# Substitutions in an antibody Fv against a tick selenoprotein

The starting design is an antibody Fv with no dependable modelled position on its target, putative selenoprotein W 2a from Amblyomma. All structures and outcomes here come from computation, not from measurement.

Target: MRLRPRFEDLKRRILAKVPHATVTGATGRTRSFEVEINGVAVYSKLKNDRFPNFEEVVTRVLEASEGKPVQPVTGTQ

Starting design: VH: EVKLLESGPGLVAPSESLSITCTISGFSLANNNISWIRQPPGKGLEWLGVILPGGQTFFNSLFKSRLSITRDNSKSQVFLEMDSLQTDDTAMYYCAKLSSSPDGPYWGQGTSVTVSS VL: EIVMTQSPKFMSTSIGDRVNITCKATQNVLEFVTWYQQKPGQSPQALIFLADERATGVPARFTGSGSGTDFTLTINNVKSEDLADYFCLQLTQRPKTFGSGTKLEIK

A model of the two together, with the target as the first chain:
């Protein structure tokens, strides 16, 4: 499965809730999808073998934008 | 090839300021975090702070009032400024892309800074 | 701040031995631990990321294990080139924190 559509979907969801967020991605190892929020590792598809729950990622980004501590994403899709 | 290279003054007098430049190639500075880390002689590593793709910075609270991290994406450079240096700020200073990604963290070779009267 | 308590501080071992180096975190860091090797005069080099995934080019005799708060780096069949300091790093919380280090010496 190509990872770029997943990144664009997640980016769109984040910006819908947190319009000021800076959302970046880069090509990495095949089948990886590693997520950091404000420089803090929150999810690894490499370890979980599944994409993160995108709504949970959005929630964590929103919480961070409000100054709350960054918390991990534990849900999968 | 990914490369990070630190350039600094070498010797700094007590109470003076430190400026170090990290020059990056082989990846986009605009898309990546860059951290600063130091290692005093014979001691462990201390994380100083980070600059994020959007330009936001976070600092270790032990150093927060003395640190500034800025960047110039067009030159692929990140800058560390540290004020009011004392002799215990003597260390090797590194810039690094710290990552949990399988494409690895990458570190510069480090630049030595000695604070001496 | 998450403290990474590393042990042992010093290890003297013989070629061919198995060495275990541990890091214990004061809070859950999930799998977000990287192990570094730092040879004399060099910058740190990643060995293991995500607690148990070897970095590219790292020999299979290096293995990582653990999750949550307890992590172990194992060096099987120690070789002379393994003379180095070893550090863990947690990536789950700012400030990022390193273990205090283990100096591995070869008899």
């Amino acid at each position: 499965m190509r990872l770029r559509p997943r990144f664009e979907d997640l980016k769109r969801r984040i910006l819908a809730k947190v319009p000021h967020a800076t959302v970046t991605g880069a090509t990495g190892r095949t089948r990886s999808f590693e997520v950091e929020i404000n420089g803090v590792a929150v999810y690894s598809k490499l370890k979980n073998d599944r994409f993160p729950n995108f709504e949970e990622v959005v929630t964590r980004v929103l919480e961070a934008s409000e100054g709350k501590p960054v918390q991990p994403v534990t849900g999968t899709q | 090839e990914v490369k990070l290279l630190e350039s600094g003054p070498g010797l700094v007098a007590p109470s003076e300021s430190l400026s170090i430049t990290c020059t990056i190639s082989g990846f986009s500075l605009a898309n990546n975090n860059i951290s600063w880390i130091r290692q005093p002689p014979g001691k462990g590593l201390e994380w100083l702070g980070v600059i994020l793709p959007g330009g936001q910075t976070f600092f270790n609270s032990l150093f927060k009032s003395r640190l500034s991290i800025t960047r110039d994406n067009s030159k692929s450079q990140v800058f560390l400024e540290m004020d009011s240096l004392q002799t215990d700020d003597t260390a090797m200073y590194y810039c690094a892309k710290l990552s949990s990604s399988p494409d690895g963290p990458y570190w510069g070779q480090g630049t030595s800074v000695t604070v001496s009267s | 701040e998450i403290v990474m308590t590393q042990s042992p501080k010093f290890m003297s071992t013989s070629i061919g031995d198995r060495v275990n180096i541990t890091c214990k975190a004061t809070q859950n860091v999930l799998e977000f631990v990287t192990w570094y090797q730092q040879k004399p005069g060099q910058s740190p080099q990643a060995l293991i990321f995500l607690a148990d995934e070897r970095a590219t080019g790292v020999p299979a005799r290096f293995t990582g294990s653990g999750s949550g708060t307890d992590f172990t780096l194992t060096i099987n069949n120690v070789k002379s080139e393994d003379l180095a300091d070893y550090f863990c790093l947690q990536l789950t919380q700012r400030p990022k924190t390193f273990g205090s280090g283990t100096k591995l010496e070869i008899k």

Numbering runs sequentially along each chain. Residues marked heavy or light belong to the binder.

## Round 1: heavy phenylalanine 58 to glutamine, heavy proline 102 to leucine

This pair may make the binder less potent than the start, in predicted terms. The positions lie in CDR-H2 and CDR-H3, but neither design docks convincingly, so contacts cannot explain the decline. The start stays.

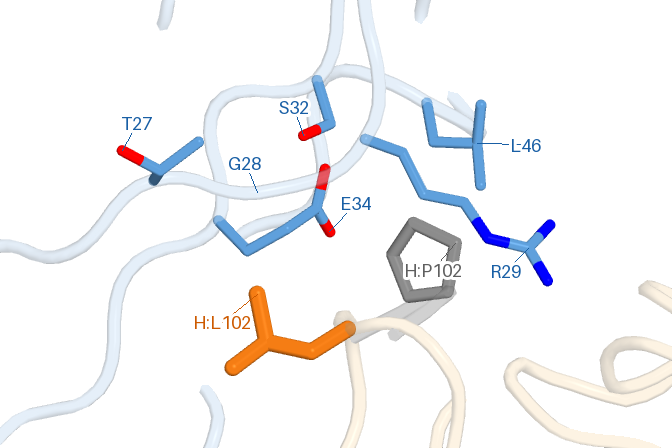
Heavy proline 102 to leucine near target Arg29, Glu34 and Leu46, with the old side chain gray, the new one orange and target residues blue. These views use one predicted model apiece and draw its polar contacts as dashes; the text goes by what most predictions agree on, which may be fewer bonds.

## Round 2: heavy leucine 98 to isoleucine, light phenylalanine 32 to tyrosine

These substitutions are predicted to be affinity-neutral. Both are conservative, one in CDR-H3 and one in CDR-L1, and placement on the target remains uncertain. Neither is kept.

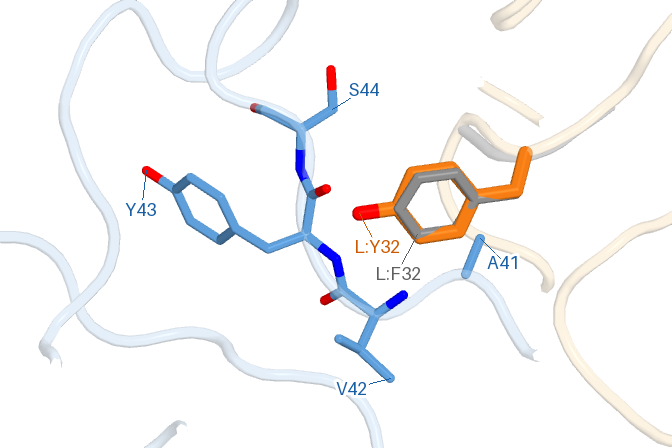
Light phenylalanine 32 to tyrosine with target Ala41, Val42 and Tyr43.

## Round 3: light glutamate 31 to tryptophan, light leucine 91 to aspartate

Modelled binding is on par with the start. Contacts do emerge: light Trp31 rests against target Lys47 and Asn48, and light Asp91 forms a backbone-to-backbone hydrogen bond with target Ala41. However, the aspartate sits near target Glu36, where repulsion may offset any gain. The pair is dropped.

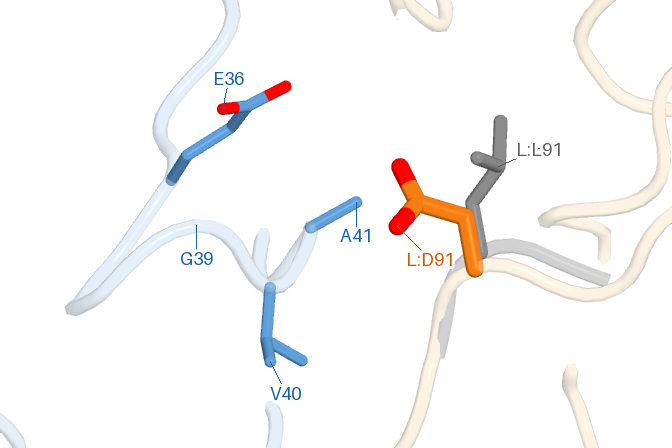
Light leucine 91 to aspartate with target Glu36 and Ala41.

## Round 4: heavy proline 53 to threonine, light arginine 94 to tyrosine

This variant ties with the start on predicted affinity. Heavy Thr53 only grazes target Thr22. Light Tyr94, in CDR-L3, lies along target Asn38, Gly39 and Val40 and hydrogen-bonds to the Asn38 backbone. These contacts bring no clear advantage, and the start stays.

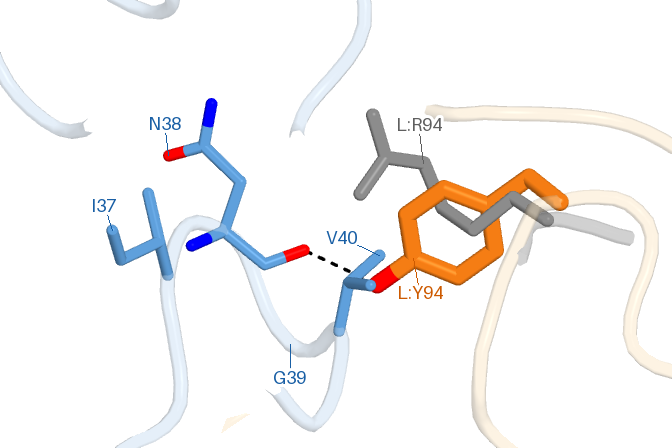
Light arginine 94 to tyrosine with target Asn38, Gly39 and Val40.

## Round 5: heavy asparagine 31 to serine, heavy glycine 54 to threonine

These substitutions are expected to lower potency relative to the start. Threonine could restrict a CDR-H2 turn that glycine allows, but without a reliable docked structure that is conjecture. Both are discarded.

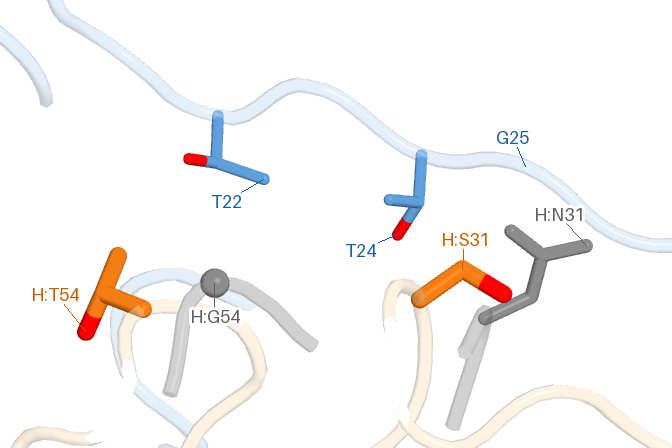
Heavy asparagine 31 to serine and glycine 54 to threonine with target Thr22 and Thr24.

## Round 6: light arginine 94 to leucine, light lysine 96 to leucine

The pair is predicted to enhance affinity. The previously unsettled binder now docks, with light Leu94 against target Val40 and light Leu96 brushing target Gly39. Removing positive charge from CDR-L3 plausibly suits this uncharged patch, though the two effects cannot be separated. This becomes the best design so far.

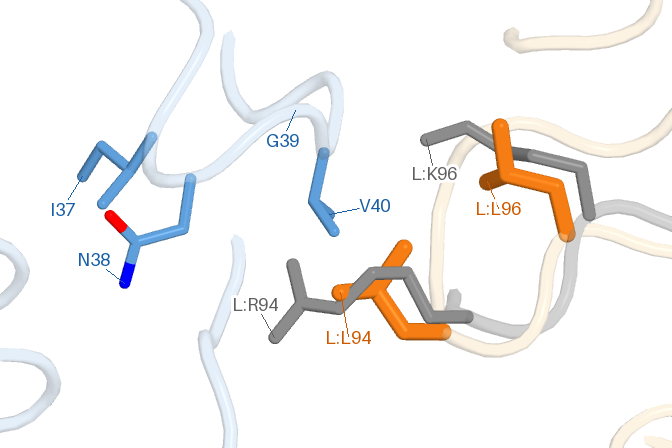
Light arginine 94 and lysine 96, each to leucine, with target Gly39 and Val40.

## Round 7: heavy asparagine 33 to serine, heavy proline 53 to valine, heavy aspartate 103 to tyrosine

Computed binding matches that of the best design so far. Heavy Ser33 loses faint contact with target Glu36 and Gly39, while heavy Val53 meets target Thr24 as proline did. Heavy Tyr103 trades a hydrogen bond to the target Arg29 backbone for packing against that residue. Nearby, heavy Ser99 and Ser100 gain hydrogen bonds to target Glu36 and Arg29, respectively. Gains and losses seem to cancel, and nothing is kept.

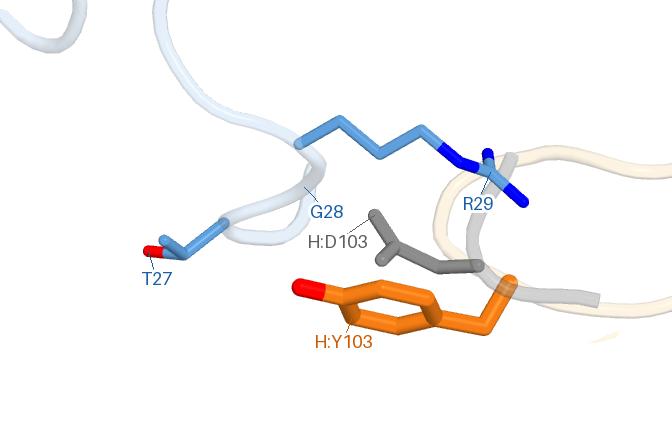
Heavy aspartate 103 to tyrosine with target Gly28 and Arg29.

## Round 8: heavy serine 100 to histidine, light glutamate 53 to isoleucine

This variant wins on predicted affinity. Heavy Ser100 hardly reached target Glu36 and Ala41. Histidine contacts both and hydrogen-bonds to target Glu34, Glu36 and the Tyr43 backbone, its polar ring apparently suiting this acidic strand. Light Ile53 gives up a salt bridge to target Lys47 and only skims Leu46 and Lys47, so the histidine is the likelier contributor. Both carry forward.

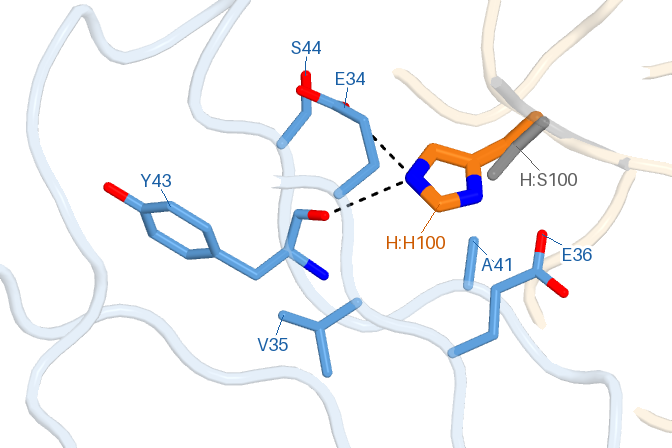
Heavy serine 100 to histidine with target Glu34, Glu36, Ala41 and Tyr43.

## Round 9: light phenylalanine 32 to leucine, light glutamine 93 to phenylalanine

The modelled binder is far less potent than the best design so far and no longer docks reliably. Light Phe32 had covered target Ala41, Val42 and Tyr43, whereas light Gln93 was marginal to target Val40. Losing the broad ring may be responsible, as may the added bulk at light 93. Neither is kept.

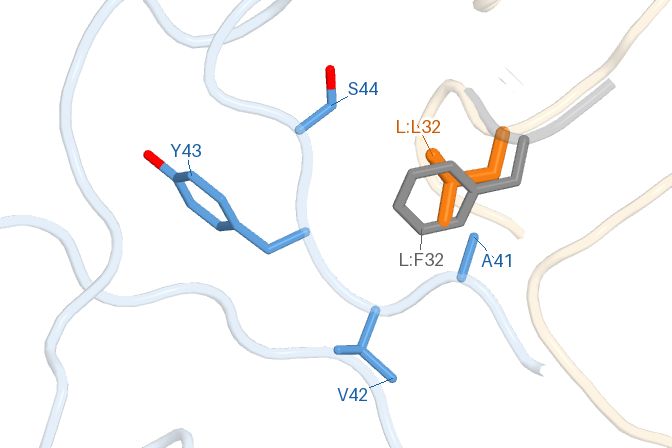
Light phenylalanine 32 to leucine with target Ala41, Val42 and Tyr43.

## Round 10: heavy glycine 54 to tyrosine, heavy aspartate 103 to asparagine, light phenylalanine 32 to arginine

This set sharply reduces predicted affinity, and docking becomes uncertain. Heavy Gly54 had grazed target Thr22, and heavy Asp103 had rested against target Gly28. Arginine replaces the light Phe32 ring with a flexible, charged chain, probably a poor match for target Ala41 to Tyr43, though any of the three could contribute. The set is discarded.

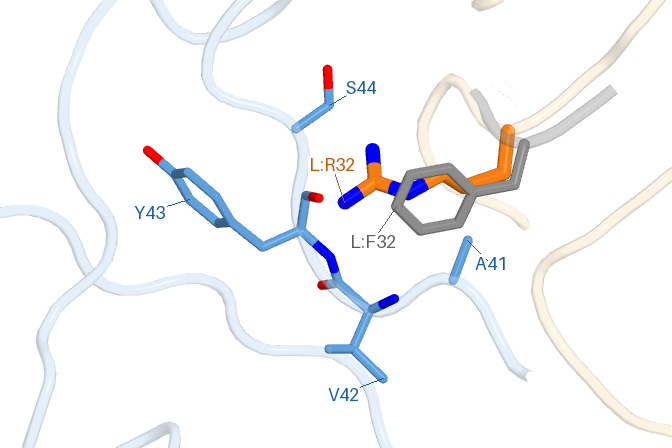
Light phenylalanine 32 to arginine with target Ala41, Val42 and Tyr43.

## Round 11: heavy phenylalanine 58 to tyrosine, heavy aspartate 103 to glycine, light aspartate 52 to glutamate

Computed binding is weaker than in the best design so far. Heavy Tyr58 still meets target Asn38, and light Glu52 preserves the salt bridge to target Lys47. Heavy Gly103 leaves target Gly28 and only brushes Arg29. Hydrogen bonds rearrange around target Glu36, and heavy Asn31 and Pro53 lose bonding and packing, respectively, at target Thr24. A looser CDR-H3 might cause this shift. Nothing is kept.

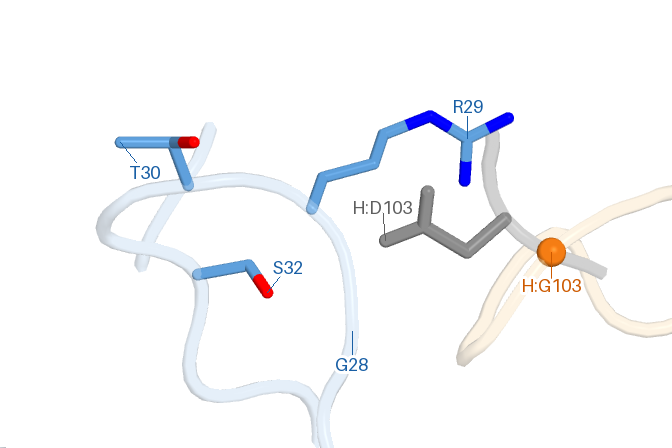
Heavy aspartate 103 to glycine with target Gly28 and Arg29.

## Round 12: heavy leucine 52 to asparagine, light leucine 91 to methionine, light leucine 94 to glutamine

This variant beats the best design so far on predicted affinity. Heavy Asn52 hydrogen-bonds to target Asn38, which leucine merely leaned against. Light Gln94 reaches the backbone of the same residue while retaining contact with target Val40, and light Met91 keeps the backbone bond to target Ala41. Heavy Asn33 also settles against target Asn38, and heavy Pro53 shifts from target Thr24 to Thr22. Amides appear to suit this polar turn. All three carry forward.

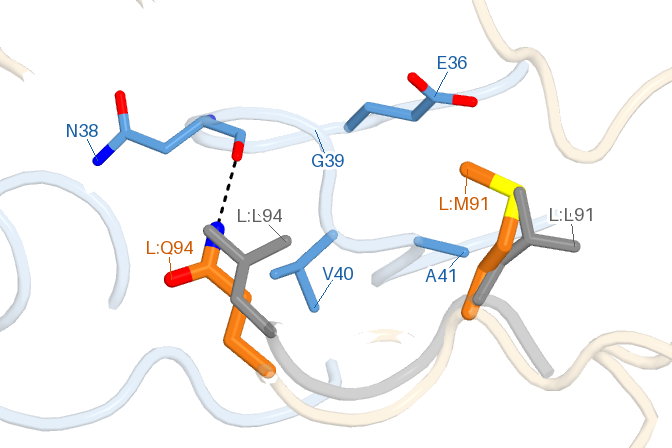
Light leucine 91 to methionine and leucine 94 to glutamine with target Asn38, Val40 and Ala41.

## Round 13: heavy alanine 30 to glutamate, light leucine 50 to phenylalanine, light leucine 96 to valine

The binder is expected to be much less potent, and its placement becomes unreliable. Heavy Ala30 and light Leu96 were peripheral, near target Thr22 and Gly39. Light Leu50 had nestled against target Ser44, Leu46 and Lys47, with a backbone hydrogen bond to Lys47, so crowding by phenylalanine is a plausible, unproven cause. The set is dropped.

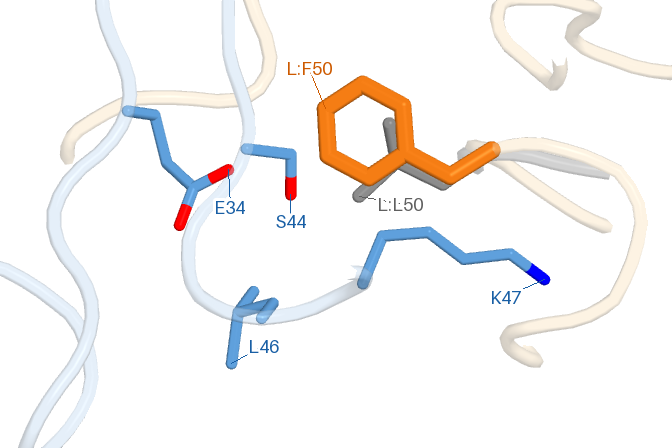
Light leucine 50 to phenylalanine with target Ser44, Leu46 and Lys47.

## Round 14: heavy asparagine 31 to glutamate, heavy phenylalanine 58 to leucine, light phenylalanine 32 to isoleucine

These substitutions greatly reduce modelled affinity. Heavy Glu31 and Leu58 preserve the contacts with target Thr24 and Asn38. Light Ile32, however, reaches only target Ala41, abandoning Val42 and Tyr43, and heavy His100 loses its bond to the target Tyr43 backbone. This suggests that hydrophobicity cannot replace the ring's breadth. Nothing is kept.

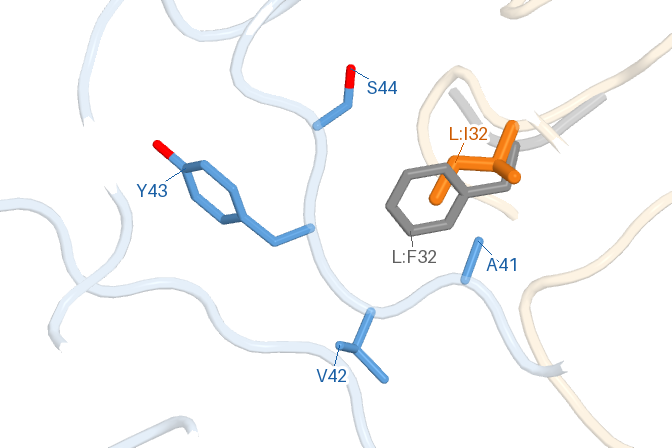
Light phenylalanine 32 to isoleucine with target Ala41, Val42 and Tyr43.

## Round 15: heavy glycine 54 to asparagine, heavy proline 105 to glycine

Predicted binding is stronger than in the best design so far. Where glycine scarcely met target Thr22, heavy Asn54 hydrogen-bonds to it and to the target His20 backbone. Heavy 105 has no consistent contact either way, but might affect CDR-H3 shape: heavy His100 gains contact with target Val35 and loses its hydrogen bond to Glu34. Both carry forward.

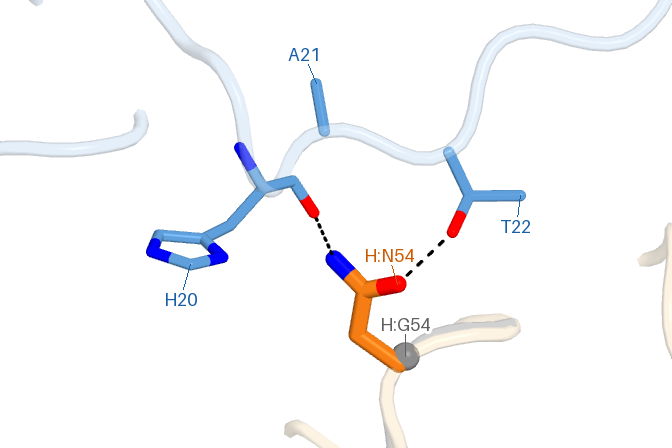
Heavy glycine 54 to asparagine with target His20 and Thr22.

## Round 16: heavy asparagine 52 to leucine, heavy histidine 100 to serine

This double reversion loses on predicted affinity. Heavy Leu52 touches target Asn38 without a hydrogen bond. Heavy Ser100 still bonds to target Glu36 but lacks histidine's packing and its link to the target Tyr43 backbone. Heavy Asn54 also loses its hydrogen bonds, suggesting that these contacts support one another. The best design so far stays.

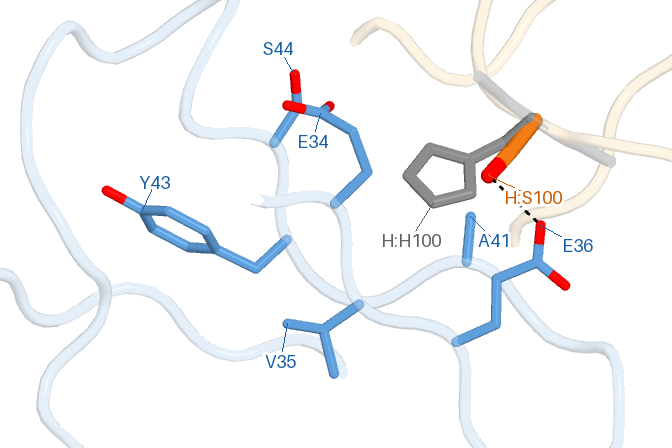
Heavy histidine 100 to serine with target Glu34, Glu36 and Tyr43.

## Round 17: heavy asparagine 52 to serine, heavy phenylalanine 58 to tryptophan, light arginine 54 to lysine

This set is expected to make the binder less potent. Heavy Ser52 seems too short to reach target Asn38, although heavy Trp58 maintains contact there. Light Lys54 loses the backbone hydrogen bond that arginine made with target Arg29. Again heavy Asn33 leaves target Asn38 and heavy Asn54 loses its bonds, hinting that both depend on heavy Asn52. Nothing is kept.

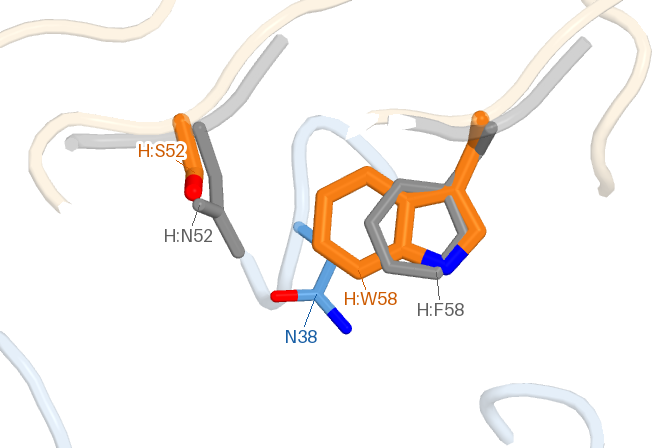
Heavy phenylalanine 58 to tryptophan and asparagine 52 to serine with target Asn38.

## The final design

The overall best comes from round 15 and combines the substitutions of rounds 6, 8, 12 and 15. Its predicted binding is far better than the start's, with moderate confidence in the interface.

Final design: VH: EVKLLESGPGLVAPSESLSITCTISGFSLANNNISWIRQPPGKGLEWLGVINPNGQTFFNSLFKSRLSITRDNSKSQVFLEMDSLQTDDTAMYYCAKLSHSPDGGYWGQGTSVTVSS VL: EIVMTQSPKFMSTSIGDRVNITCKATQNVLEFVTWYQQKPGQSPQALIFLADIRATGVPARFTGSGSGTDFTLTINNVKSEDLADYFCLQMTQQPLTFGSGTKLEIK

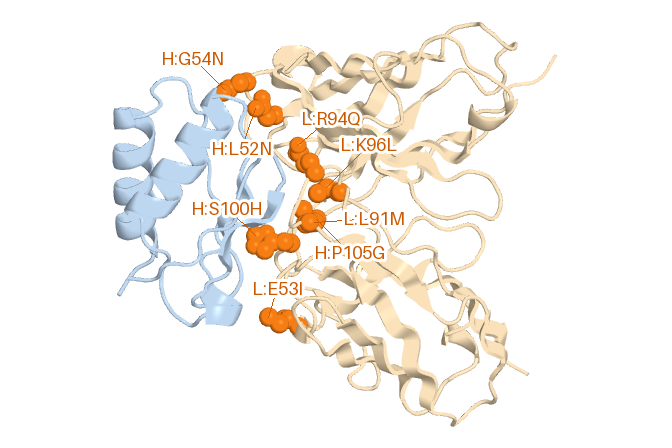
The whole final complex, target pale blue and binder pale orange, with side chains that differ from the start as orange spheres.

## What this target wants

The predictions favor histidine at heavy 100, against target Glu34 to Glu36, and an aromatic ring at light 32, across target Ala41 to Tyr43. They favor amides along the polar edge: heavy Asn52 and light Gln94 at target Asn38, and heavy Asn54 at target His20 and Thr22. Light Leu50 fits against target Ser44, Leu46 and Lys47, while light Asp52 and heavy Asp103 pair with target Lys47 and Arg29.

The predictions lean against nonaromatic residues at light 32, a larger ring at light 50, positive charge at light 94 and 96, and replacing heavy Asn52 or Phe58. Every substitution was tested in combination, so these individual preferences remain inferences.